Mutating a nanobody against a MoaD/ThiS family protein

The target, a MoaD/ThiS family protein from a Verrucomicrobiota bacterium: MTVRLQYFSHLKGLRGPDRVELPEGATVAELLEAVFTAVPPLRNWDRHLLVAVGEAYADRNAVLRANDLVSLMPPVQGG

The starting nanobody: QVQLVESGGGLVQAGGSLRLSCAASGRTFSRYSSGWFRQAPGKEREIVGAITSSGGSTYYADSVRGRVTISRDYAQNTVYLQMNSLKPEDTAVYYCAAAVAILFGDGGLYPNVKYWGQGTQVTVSS

Predicted structure:
């Protein structure tokens, strides 16, 4: 299944992938690990990174679906 | 844990056909995308093609498109690479891979391979 990625604020400058092919049933955590492996500087944001699927924040254990738009955001103004 | 063992490599004449097999150990292999890569002497390893974990989509490198087919047999936990119309340029070590992701961005396709096989030599004579 294919999911799309969007990066906000300071994360745009890292030029990460805009699409990822994942196994069926993959989670947000598995997506992030793949992206961190491909873009090592992004891993420095791991514990502060906010993740949305569509327009809603998502937990790292959330299951992704085909054509989901995953947004990666740094924390702003404390939240 | 997944282990991958390739077989079916060998010497073949140009224009011939060869079928490579990748037998996987481990029940979780079906959860990975799988693919075939090759490395010719003095060159970087390159993707030949990939198949999604569900088997619903395949990808092929332009250099082999129309000449190769990847398939999966879930009952035997095996991935195949059928190669036809072989050329001397296809001479390489062929590796099976299990990938957690395939990433796309800035002009490229970037597989995130977790497990590699040992490789099988394919030699195409003129």

Residues are numbered sequentially along each chain, without an antibody numbering scheme. The site centres on a target strand running from D18 to L22, with loops at either end and a nearby helix bearing A34, T37 and A38. The structures are modelled, so read every effect on binding as a prediction rather than a measurement.

At the start, the binder's CDR3 lies along this strand. Its I102 makes a backbone hydrogen bond with target E21, its F104 does so with target D18 and R19, and its L103 rests against target P17, V20, V35 and A38. Binder T52 and S53 touch target E21 and P23, while binder R31 and D106 form salt bridges with target E30 and R15. Each design modifies the best one so far, called the working design, and is compared with it.

Design 1. Mutating I to V at position 102 and G to P at position 105, both in CDR3, is predicted to benefit binding. The pose shifts. Binder A101 takes over the backbone bond to target E21, and V102 settles against target P17, V20, A34 and A38, a hydrophobic patch that L103 largely vacates. P105 packs against target D18, which glycine only grazed, and may stiffen the loop. Binder Y32 also reaches target P23, and S53 hydrogen-bonds to target E21. The mutations' shares cannot be separated, and both enter the working design.

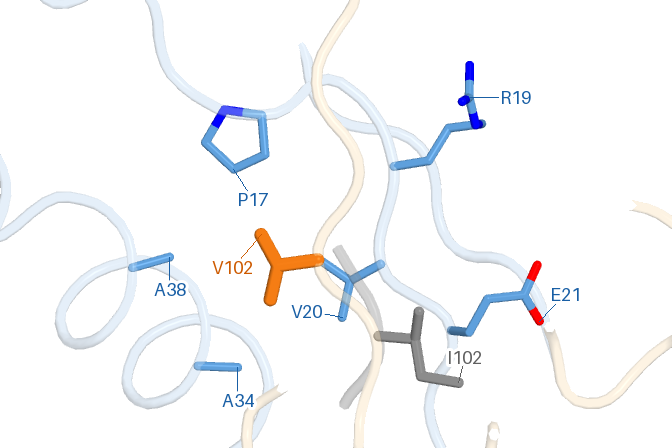
I to V at position 102 near target P17, V20, A34 and A38, with the old side chain gray, the new one orange and target residues blue. Each close-up shows one of several predicted models, with close polar atoms joined by dashes; the text counts only contacts that most of the models share.

Design 2. Against the working design, F to Y at position 104 is predicted to make a poorer binder. In the shifted pose, this CDR3 ring lies against target G16, P17 and V39. Tyrosine keeps the first two but loses V39, and binder A101 stops packing against target E21. The added hydroxyl may fit less comfortably beside a nonpolar valine. F104 stays.

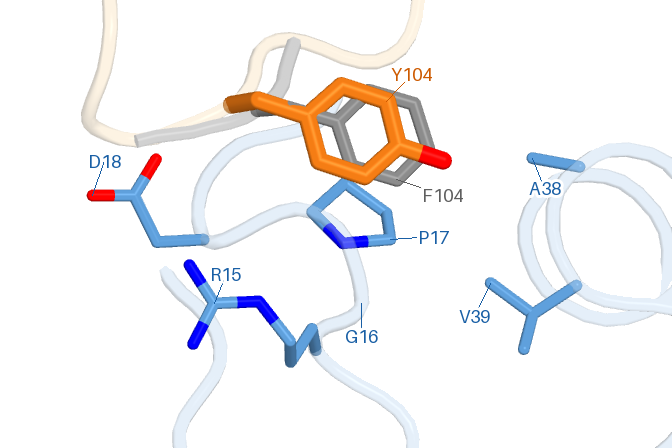
F to Y at position 104, with target G16, P17 and V39.

Design 3. With A to N at position 101 in CDR3, predicted binding goes down. The backbone bond to target E21 survives, but alanine's packing against that residue is lost. A larger, polar side chain probably sits poorly where the two backbones run so close. A101 stays.

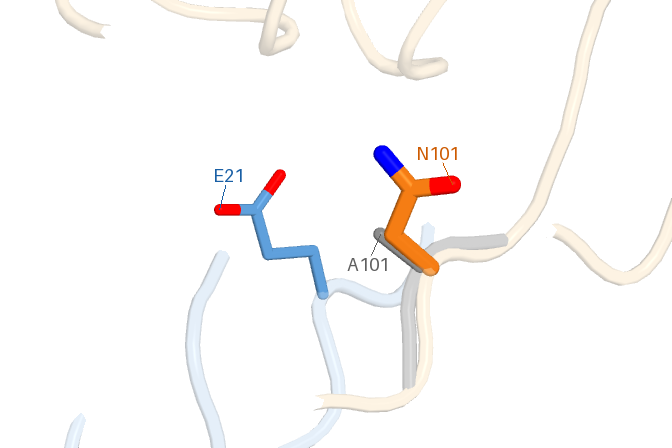
A to N at position 101, with target E21.

Design 4. Changing Y to H at position 110 likely leaves complex formation unaffected. Both rings lie against T37 and A38 on the target helix, which suggests that a smaller, more polar ring can cover this CDR3 contact adequately. The working design keeps Y110.

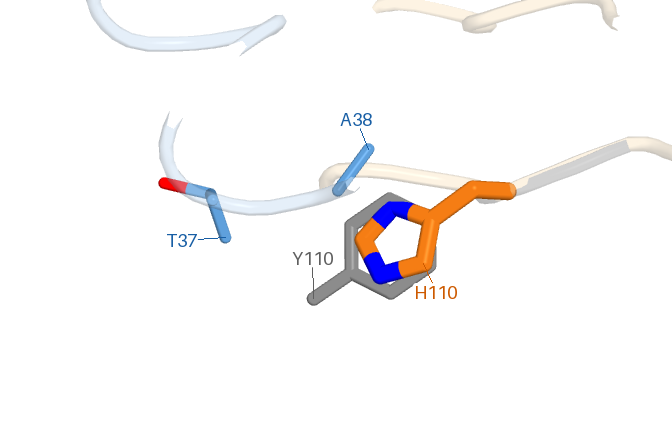
Y to H at position 110, with target T37 and A38.

Design 5. With V to L at position 102 and N to V at position 112, both in CDR3, predicted affinity stays about the same. Leucine keeps valine's contacts and extends to target V35. V112 packs against target A34 and T37, where asparagine only brushed A34, but binder Y110 loses target T37. More hydrophobic contact does not automatically help, and neither mutation is kept.

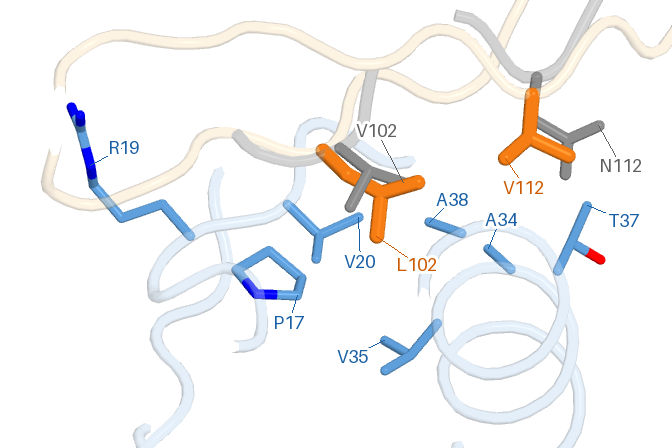
V to L at position 102 and N to V at position 112, with target V20, A34, V35 and T37.

Design 6. Together, S to D at position 57 in CDR2 and V to I at position 100 in CDR3 increase the binder's predicted affinity. S57 has no lasting target contact, whereas the negatively charged D57 forms a salt bridge with target R19. Isoleucine, one carbon larger than valine, turns glancing contacts into packing against target L22 and P23. Either could explain the gain, and both are carried forward.

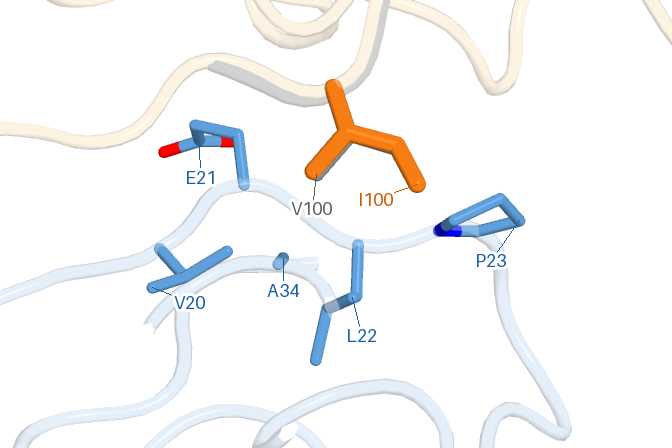
V to I at position 100, with target L22 and P23.

Design 7. Mutating F to L at position 104 is predicted to be very harmful to binding. Phenylalanine covers target G16, P17 and V39, while leucine only just reaches P17. Neighbouring binder P105 also trades target D18 for G16. Leucine is hydrophobic too, so the likely shortfall is shape: a broad, flat ring can lie across a glycine and a proline in a way that a branched chain cannot. F104 stays.

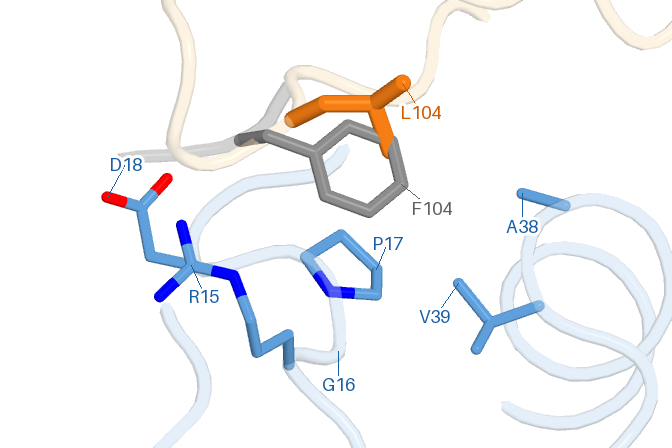
F to L at position 104, with target G16, P17 and V39.

Design 8. Changing T to L at position 52 in CDR2 is expected to make a better binder than the working design. Both residues pack against target E21, but nearby binder S54 now hydrogen-bonds to target T2 and, through both side chain and backbone, to E21. The salt bridge from binder D57 to target R19 is lost. Leucine may seat CDR2 more snugly against the nonpolar stem of the glutamate. L52 is adopted.

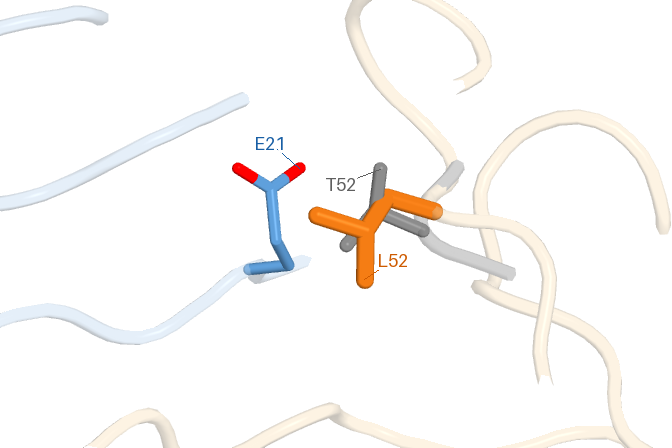
T to L at position 52, with target E21.

Design 9. With A to K at position 101, predicted binding falls sharply. Alanine packs against target E21 and shares a backbone bond with it, but the lysine variant has no reliable pose, so its contacts are unknown. Opposite charges alone do not ensure a fit. Taken with asparagine in design 3, this suggests little room beyond a methyl group. A101 stays.

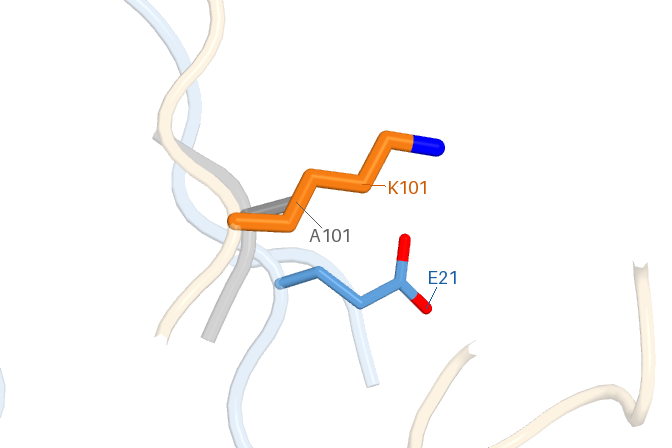
A to K at position 101, with target E21.

Design 10. Combining G to S at position 55 in CDR2 with F to Y at position 104 likely has little effect on complex formation. Serine skims target E21, where glycine had no stable contact. Tyrosine again holds target G16 and P17 but loses V39. The penalty of design 2 does not appear, perhaps because of the serine or the mutations adopted since. Neither mutation is kept.

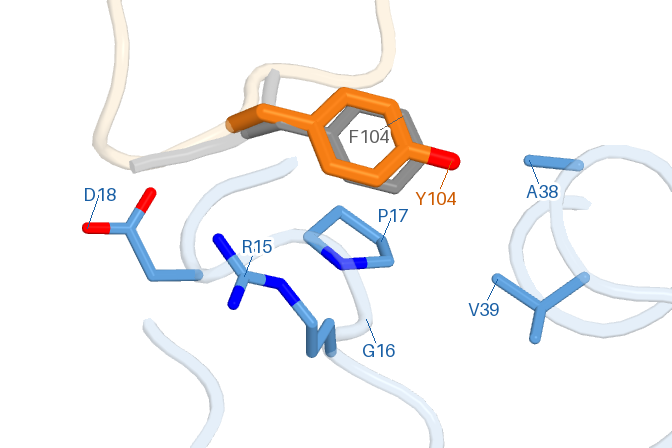
F to Y at position 104, with target G16, P17 and V39.

Design 11. For G to S at position 108 in CDR3, predicted affinity holds about level. Neither residue makes lasting contact with the target. Elsewhere, binder R31 gains a hydrogen bond to the backbone of target E24, with no evident benefit. The working design keeps G108.

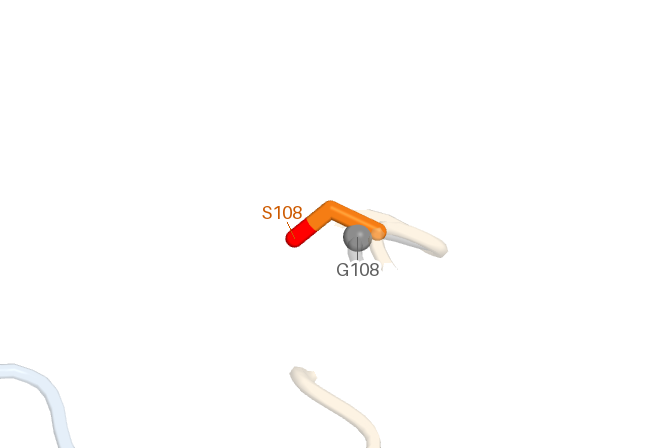
G to S at position 108, with no target residue near enough to draw.

Design 12. Mutating S to A at position 34 in CDR1, along with F to Y at position 104, G to S at position 108 and N to V at position 112 in CDR3, raises the binder's predicted affinity. Binder A34 and S108, like their predecessors, have no consistent target contact. Y104 keeps target G16 and P17 without V39, and V112 lays a nonpolar side chain against target A34 and T37. The three CDR3 mutations have all appeared before without a gain, and the CDR1 mutation is never tried alone, so the contacts do not settle the cause. All four are carried forward.

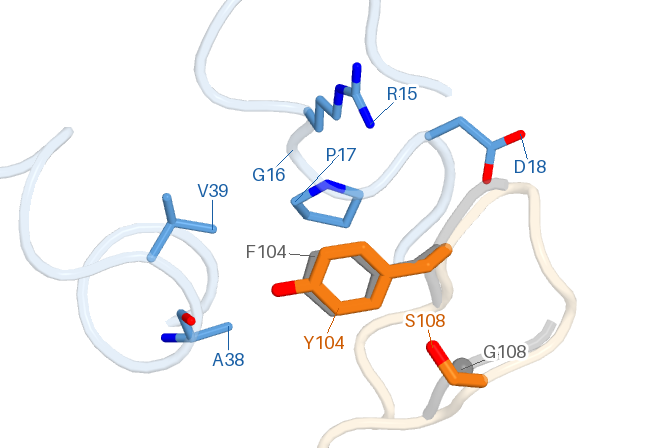
F to Y at position 104 and G to S at position 108, with target G16, P17 and V39.

Design 13. Mutating Y to E at position 32 in CDR1 is predicted to harm binding. Tyrosine rests against target P23, a common ring-on-ring pairing, while glutamate finds no stable partner. Binder R31 and I100 lose P23 too, although I100 gains target A34. The aromatic ring probably holds this cluster together. Y32 stays.

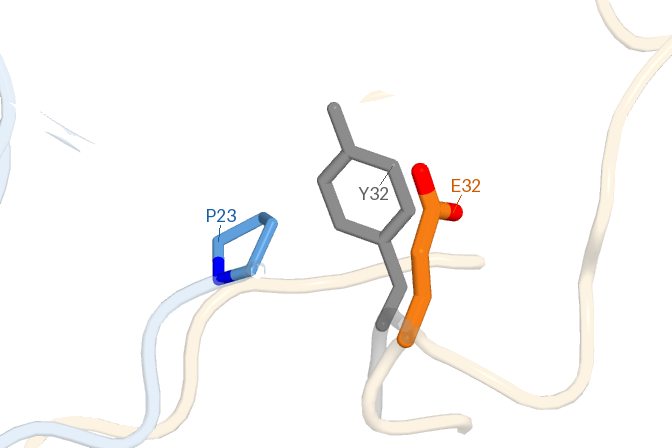
Y to E at position 32, with target P23.

Design 14. Against the working design, S to G at position 54 in CDR2 is predicted to leave binding essentially unchanged. Glycine keeps the backbone bond to target E21 but loses the side-chain bonds to target T2 and E21. Binder L52 and A101 also stop packing against E21. The serine's hydroxyl therefore seems dispensable, perhaps because water can replace such bonds. S54 is retained.

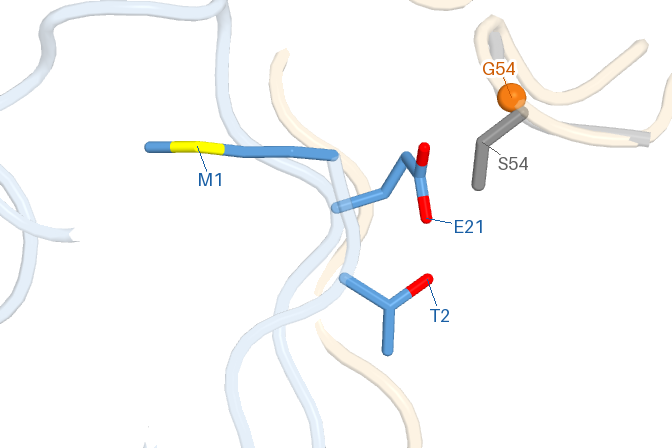
S to G at position 54, with target T2 and E21.

Design 15. With I to V at position 100, predicted binding is flat. Valine keeps target L22 and loses P23. This reverses one mutation from design 6 and shows that isoleucine's extra reach matters little in the present setting. I100 is retained.

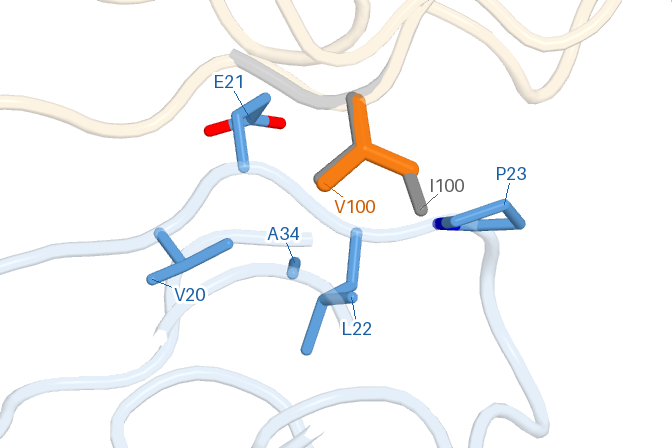
I to V at position 100, with target L22 and P23.

Design 16. Combining R to K at position 31, I to V at position 100, Y to F at position 104 and V to I at position 112 likely leaves complex formation much as it is. In CDR1, K31 packs against target P23 as arginine does. In CDR3, V100 loses target P23, F104 adds target A38 and V39, and I112 keeps target A34 and T37. Each swap preserves the side chain's character, though small effects could be cancelling. None is kept.

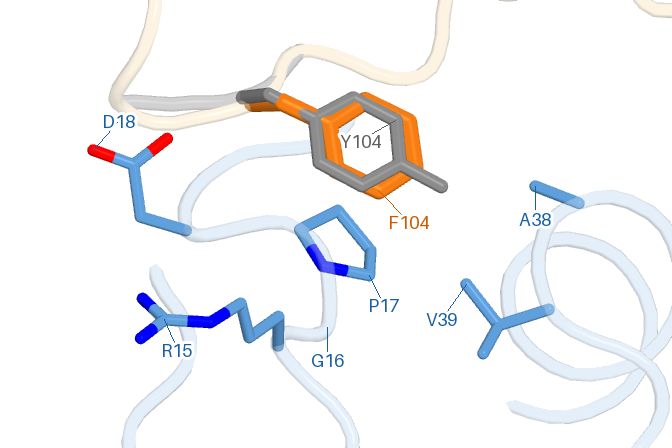
Y to F at position 104, with target G16, P17, A38 and V39.

The best overall is design 12, which has a confidently modelled interface and is predicted to bind far better than the start: QVQLVESGGGLVQAGGSLRLSCAASGRTFSRYSAGWFRQAPGKEREIVGAILSSGGDTYYADSVRGRVTISRDYAQNTVYLQMNSLKPEDTAVYYCAAAIAVLYPDGSLYPVVKYWGQGTQVTVSS

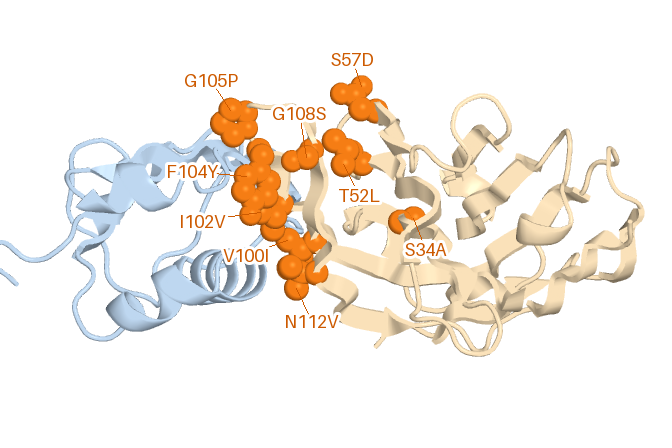
The final complex, with the target pale blue, the binder pale orange and side chains that differ from the start as orange spheres.

For this target, the predictions favor a CDR3 that pairs with the strand, binder A101 bonding to the backbone of target E21 and binder L103 to that of D18 and R19. They favor a small residue at binder position 101, an aliphatic one at 102 for the patch around target V20, and an aromatic ring at 104 over target G16 and P17, with F or Y depending on the setting. Binder Y32 against target P23 and L52 against target E21 support the interface from CDR1 and CDR2, while P105 rests on target D18.

There appears to be more freedom at binder positions 100 and 112, where V or I serves, at 110, where Y or H covers the target helix, and at 54, where S or G will do. The changes predicted to cost most are a bulkier polar or charged residue at binder position 101, leucine in place of the ring at 104, and glutamate in place of the ring at 32.